The target was the polymerase beta nucleotidyltransferase domain-containing protein from Maricaulaceae.

Target sequence: MLAVPTLDEARARLLADAAAFRALGVSAVTLFGSIASGKAHPASDVDAVLETVTDSFGYDALIAVAERLEDLFLRDVDVIHVRSLSPELASEVKATGVRVL

Starting minibinder sequence: SPAARRRKRLLRRHLERYASFAAAMTEEQQDAYLAQAEPEVRELLRDLPQLDMDEEMQEAYRQLKEYFERYERHKQ

The two are predicted to dock like this:
Amino acid sequence: MLAVPTLDEARARLLADAAAFRALGVSAVTLFGSIASGKAHPASDVDAVLETVTDSFGYDALIAVAERLEDLFLRDVDVIHVRSLSPELASEVKATGVRVL
Amino acid sequence: SPAARRRKRLLRRHLERYASFAAAMTEEQQDAYLAQAEPEVRELLRDLPQLDMDEEMQEAYRQLKEYFERYERHKQ
């Protein structure tokens, strides 16, 4: 199992690939959960909130972004659109989230 | 296929989140949440019946559909 990237490593990798994510319609990426809090282990998923250029961003587009993030981080990535955040999840993102794009 | 498994995993996780949040909310909070997330929830409810859903997914789908139908009645 490959090592879990630090937040600084994750940010650097994502910024190096930023043009590709923008071409997919992504305007912002925020990581949260175990990777953002430093409690990730080798089997941990990466959790990400996306902001997008258009409201027509559907699940096929979310999956495409998830695939690219998984190739970048070499682990499962769970993505959610910012407008789908519940108050509880939004509080977790506010408490632990780190904007990386 | 790997792509199909990833799609099912993503849709299941989103469905579980909506069902879990609904259980913790008042009707007013549920309606406000559904108004915020309406495009994703509408797409989810359209796409999930096309998948081979297990019993847990079927129950969560039924609950979300009921919440969404109530929300639609209220916004009229």

All structures and binding outcomes described here were computed predictions, and none was measured in the laboratory.

## Variant 1: L44->F

L44, in the binder's second helix, rested against target Y59. The predicted effect of L44->F was neutral for binding, and the starting design remained the running best.

F44 lay against the same tyrosine, while binder E40 picked up a contact with target H81. The larger hydrophobic side chain apparently fitted but did little that leucine had not already done.

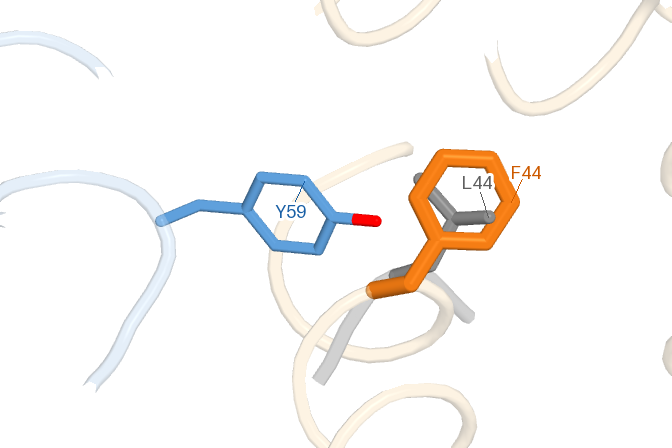
L44->F beside target Y59, with the old side chain in gray, the new one in orange and target residues in blue. Throughout, dashed lines are the polar contacts of just the one model drawn; a bond that most other predictions lack is treated as absent in the text.

## Variant 2: R13->L

R13, in the binder's first helix, lay against target D78 and formed a salt bridge with it. With R13->L, the binder's modelled hold on the target was neither tighter nor looser, so the substitution was not kept.

L13 still touched D78 but could not pair with its charge. This suggested that the salt bridge contributed little, as often happens when water competes for charged groups.

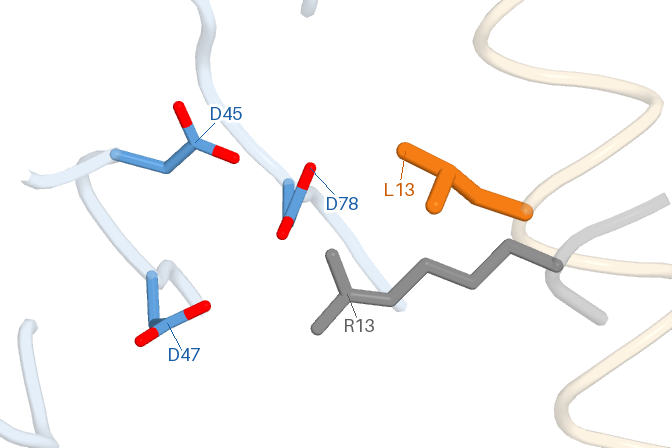
R13->L with target D45, D47 and D78.

## Variant 3: E40->F

Binder E40, in the second helix, leaned on target R83 and made a salt bridge to it. Once E40->F was made, the predicted interaction with the target was greatly strengthened, and this variant became the running best.

F40 settled against target F57, Y59 and H81. Elsewhere, binder R6, Y18 and Q36 gained hydrogen bonds to target E67, Y59 and R83, respectively. Placing a nonpolar ring among three aromatic residues was probably worth much more than the salt bridge it replaced.

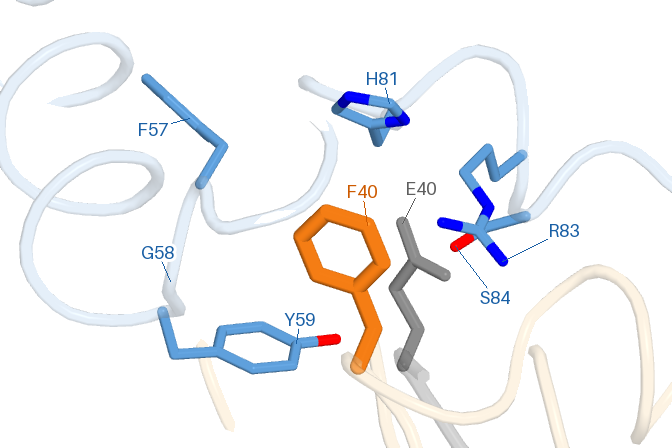
E40->F among target F57, Y59, H81 and R83.

## Variant 4: Y33->S

Y33, in the binder's second helix, covered target S84, L85 and S86 and hydrogen-bonded to the backbone of S84. Computed binding after Y33->S was worse than that of the running best, so tyrosine stayed.

S33 only grazed target P87. Serine retained a hydroxyl, but it was presumably too short to reach the same backbone or to replace the broad surface of the ring.

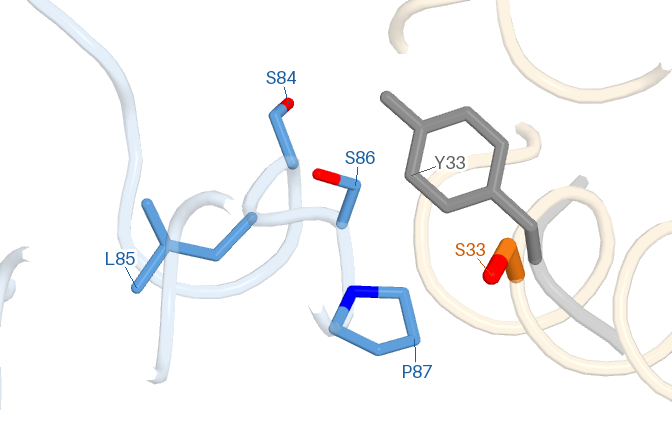
Y33->S alongside target S84, L85, S86 and P87.

## Variant 5: A37->E

Binder A37, in the second helix, made only faint contact with target R83 and S84. Following A37->E, the complex was predicted to be far less stable, and the variant was set aside.

The binder could not be placed reliably on the target, leaving no new contacts to interpret. One plausible explanation is that alanine occupied a tight space with no room for a longer, charged side chain, even near an arginine.

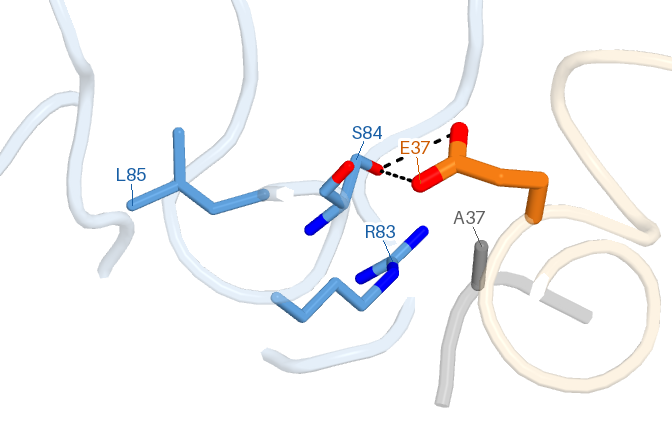
A37->E near target R83, S84 and L85.

## Variant 6: L44->Y

In the running best, L44 of the second helix still touched target Y59. Given L44->Y, the binder was expected to bind the target far worse, and leucine was retained.

Y44 also touched Y59, but in the binder's first helix R6 lost bonds to target E67 and D71, and L10 left target A66. Because phenylalanine had been tolerated, albeit in the starting design, the added hydroxyl was the likely problem. It may have been costly to bury or may have nudged the binder out of position.

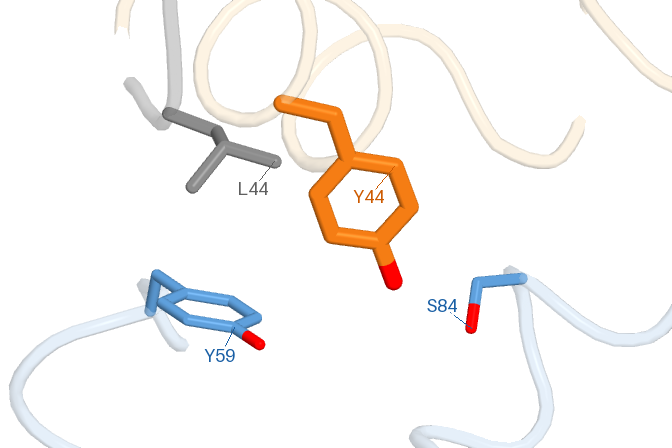
L44->Y with target Y59 and S84.

## Variant 7: R13->A

Binder R13, in the first helix, now formed a salt bridge with target D45 while resting on target D78. The computed effect of R13->A was unfavorable for binding, and arginine stayed.

A13 made no lasting contact with the target, and binder R6 lost its hydrogen bond to the backbone of target E67. Set beside the neutral leucine variant, this suggested that side-chain reach mattered more here than positive charge.

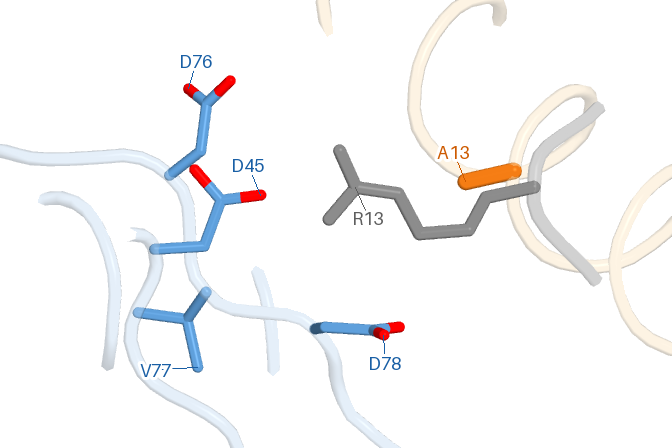
R13->A with target D45, D76, V77 and D78.

## Variant 8: D47->L

The binder's D47, in the second helix, had no consistent contact with the target. With D47->L, the binder's predicted hold was tighter, and the substitution joined E40->F in the running best.

L47 reached target Y59, and binder R13 gained a salt bridge with target D76. Meanwhile binder Y18 lost its hydrogen bond to Y59, and binder F40 its contact with target F57. Extending the hydrophobic cover around Y59, one helical turn beyond binder L44, probably outweighed those losses.

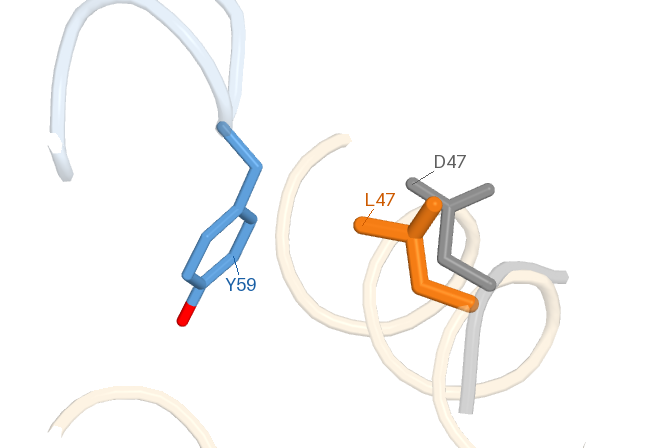
D47->L beside target Y59.

## Variant 9: F40->Y

At this stage binder F40, in the second helix, sat against target Y59, H81 and R83. Modelled binding after F40->Y was worse than that of the running best, which kept its phenylalanine.

Y40 held those contacts, added target F57 and L62, and hydrogen-bonded to H81 and the F57 backbone. However, binder L10, H14 and R17 lost contacts with target A66, L62 and V79, respectively. The new hydrogen bonds may not have repaid the cost of stripping water from the hydroxyl and disturbing the first helix.

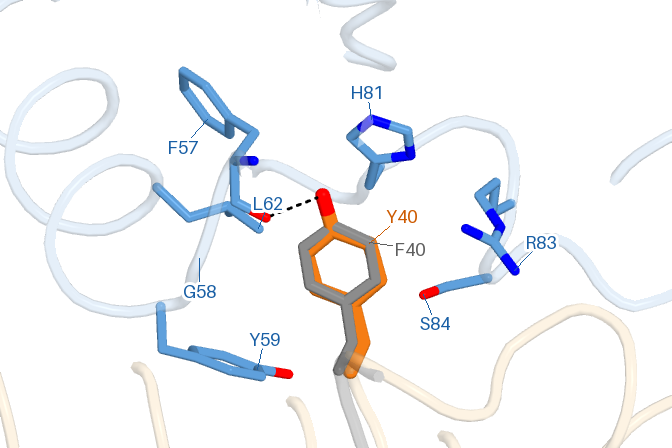
F40->Y among target F57, Y59, L62, H81 and R83.

## Variant 10: R13->E

Binder R13, in the first helix, paired with target D45 and D76 and touched target D78. Once R13->E was made, the computed interaction was about the same as in the running best, which went forward unchanged.

E13 gave up the salt bridges and put a negative charge close to D76. Those contacts did not explain the tolerance, although the result fitted the idea that this position needed some length beyond alanine and no particular charge.

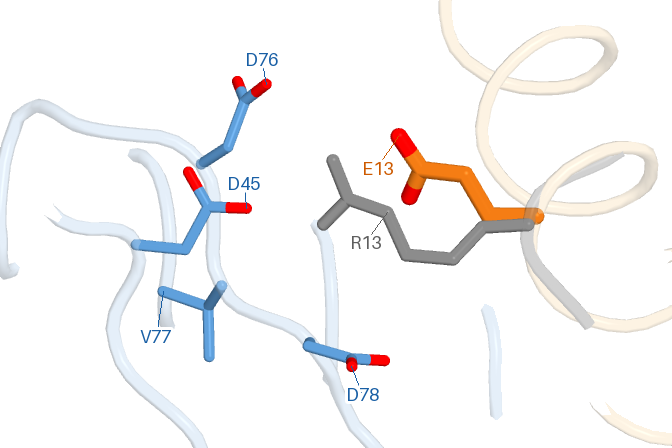
R13->E near target D45, D76, V77 and D78.

## Variant 11: E43->R

E43, in the binder's second helix, lay against target Y59 and hydrogen-bonded to its backbone. Following E43->R, the modelled complex was far less stable, so glutamate was kept.

R43 still touched Y59, but the hydrogen bond disappeared, as did the bonds from binder R13 to target D45 and from binder R17 to target V79. A carboxylate can accept a hydrogen bond from a backbone NH, whereas arginine's side chain cannot. Y59 also sat at the start of a target helix, where positive charge was probably unwelcome.

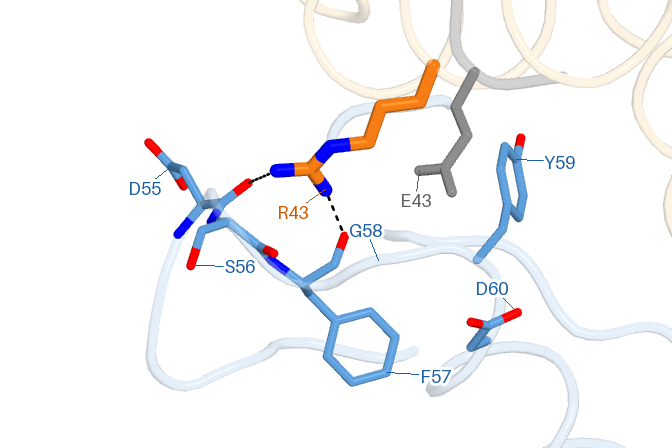
E43->R with target F57, G58, Y59 and D60.

## Variant 12: F21->L

Binder F21, in the first helix, rested on target S86 and L89. Given F21->L, the binder was predicted to bind the target worse, and the substitution was dropped.

L21 reached S86 but no longer L89. Binder H14, R17 and Y33 also lost contacts with target L62, V79 and L85, respectively. Branched leucine may have fitted this surface less comfortably than the flat ring did.

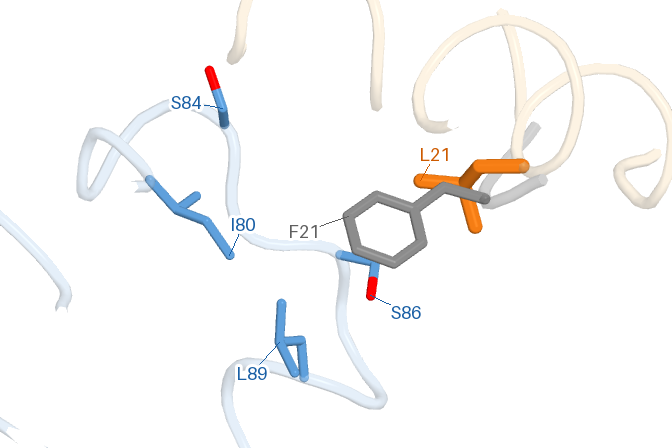
F21->L with target I80, S84, S86 and L89.

## Variant 13: Q36->W

Q36, in the binder's second helix, lay against target R83, hydrogen-bonded to the backbones of target R83 and L85, and also bonded to R83 through its own backbone. The predicted effect of Q36->W was strongly unfavorable for binding, and glutamine stayed.

W36 preserved the R83 interactions but lost the bond to L85, and several contacts along the binder's first helix rearranged. Glutamine's slim amide can both donate and accept hydrogen bonds, which likely suited this stretch of backbone better than a bulky indole that only donates.

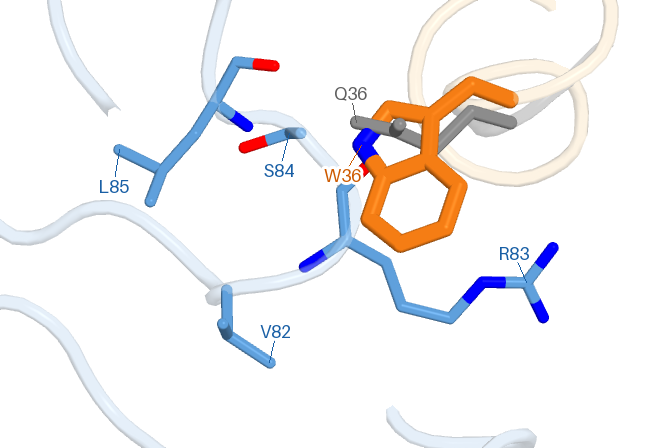
Q36->W alongside target V82, R83, S84 and L85.

## Variant 14: E66->R

E66, in the binder's third helix, made no sustained contact with the target. With E66->R, the computed hold on the target was neither tighter nor looser, and the running best was unchanged.

R66 found no partner on the target either. The position was presumably too far from the interface for a charge reversal to matter.

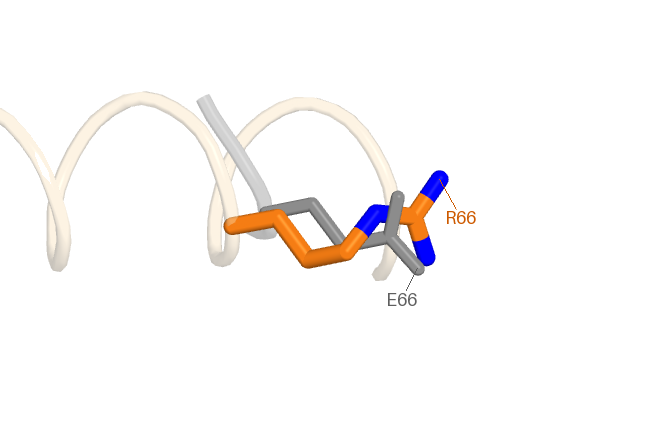
E66->R, with no target residue near enough to be shown.

## Variant 15: E43->I

Binder E43, in the second helix, still touched target Y59 and bonded to its backbone. Once E43->I was made, the predicted interaction was undermined, so the variant was not carried forward.

I43 kept the packing without the hydrogen bond, and binder R13 lost its salt bridges to target D45 and D76. Both replacements of E43 thus pointed to the value of the backbone bond. Isoleucine may have cost less than arginine because it brought no positive charge.

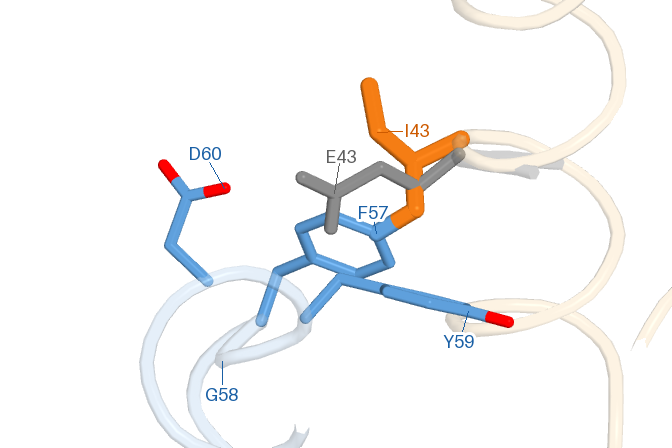
E43->I near target F57, G58, Y59 and D60.

## Variant 16: F21->A

F21, in the binder's first helix, remained in contact with target S86 and L89. Predicted binding after F21->A was better than that of the running best, and the substitution was carried forward with E40->F/D47->L.

A21 only brushed S86. Binder M25 gained contact with target P87, binder F40 regained target F57, and binder L10 traded target A66 for Y59, while binder H14 and R17 lost the same contacts as with leucine. Removing bulk may have let the binder settle differently, but the contacts did not clearly explain why alanine helped where leucine had hurt.

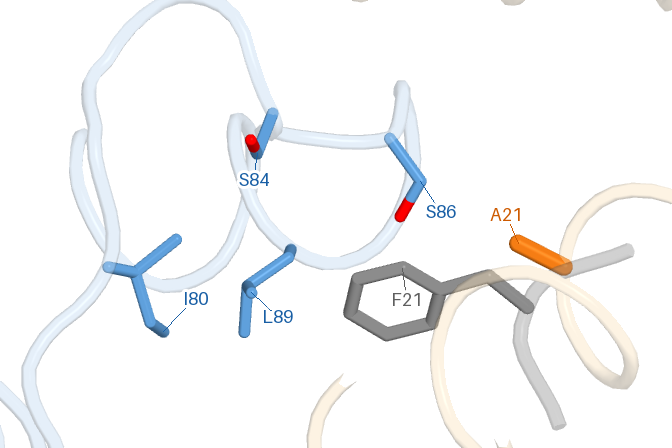
F21->A with target I80, S84, S86 and L89.

## Variant 17: L44->Q

Binder L44, in the second helix, continued to lie against target Y59. Following L44->Q, the complex was computed to be less stable, and leucine again stayed.

Q44 touched Y59 and added a hydrogen bond to it, but binder L10 lost contact with Y59 and binder Y18 came away from target S84. Together with the phenylalanine and tyrosine variants, this suggested a preference for a wholly nonpolar side chain.

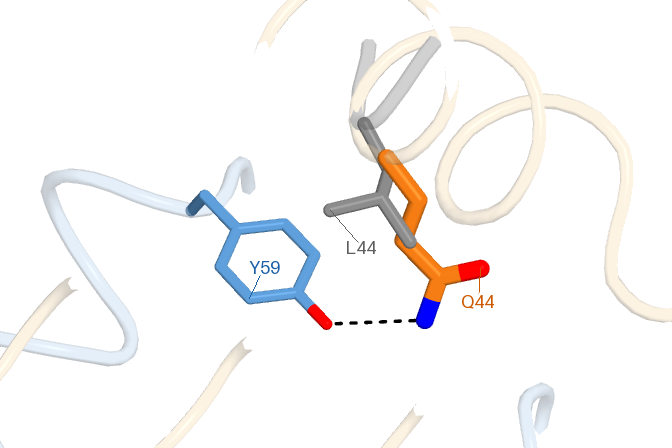
L44->Q beside target Y59.

## Variant 18: L10->V

L10, in the binder's first helix, touched target Y59 and I63. Given L10->V, the binder was expected to bind the target better, and this variant became the running best.

V10 touched only I63. Around it, binder R6 gained contact with I63, binder R7 formed a salt bridge with target D60, and binder H14 returned to target L62. The shorter side chain probably let neighboring residues sit more snugly against the target helix.

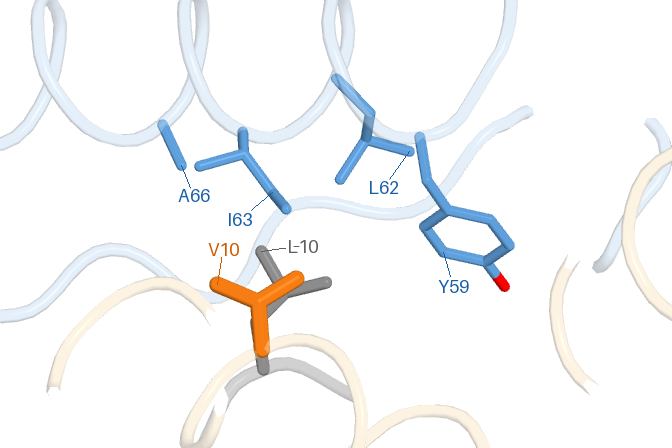
L10->V with target Y59, L62, I63 and A66.

## What the predictions favor

The best design overall carried L10->V/F21->A/E40->F/D47->L. It was predicted to bind far better than the starting design, and its interface was modelled with confidence.

Final sequence: SPAARRRKRVLRRHLERYASAAAAMTEEQQDAYLAQAEPFVRELLRLLPQLDMDEEMQEAYRQLKEYFERYERHKQ

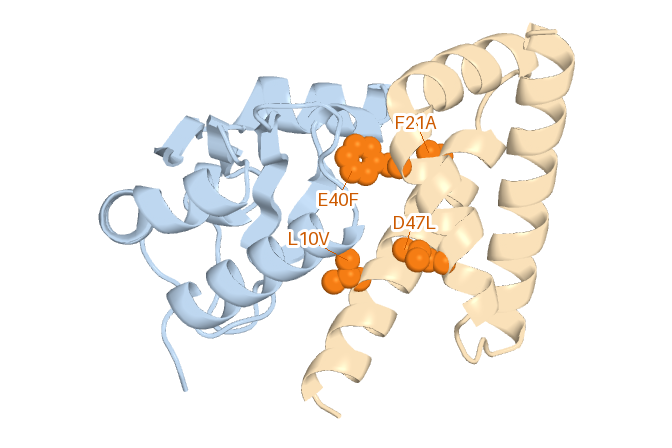
The whole final complex, with the target in pale blue, the binder in pale orange and the side chains that differ from the start as orange spheres.

The predictions favor a binder that surrounds target Y59 with nonpolar side chains: phenylalanine at position 40, which gave the largest gain, leucine or phenylalanine at 44, and leucine at 47. Around that patch, they favor hydrogen bonds to the target backbone, from binder E43 to Y59, binder Q36 to R83 and L85, and binder Y33 to S84.

Small side chains are preferred at binder positions 10 (valine), 21 and 37 (both alanine). Arginines along the first helix face the target's acidic residues, but position 13, the only one of them varied, seemed to need length more than charge.

On the binder, the predictions argue against a hydroxyl on the ring at 40, polar groups at 44, glutamate at 37, leucine at 21, alanine at 13, and substitutions that sacrifice the hydrogen bonds from 33, 36 or 43 to the target backbone.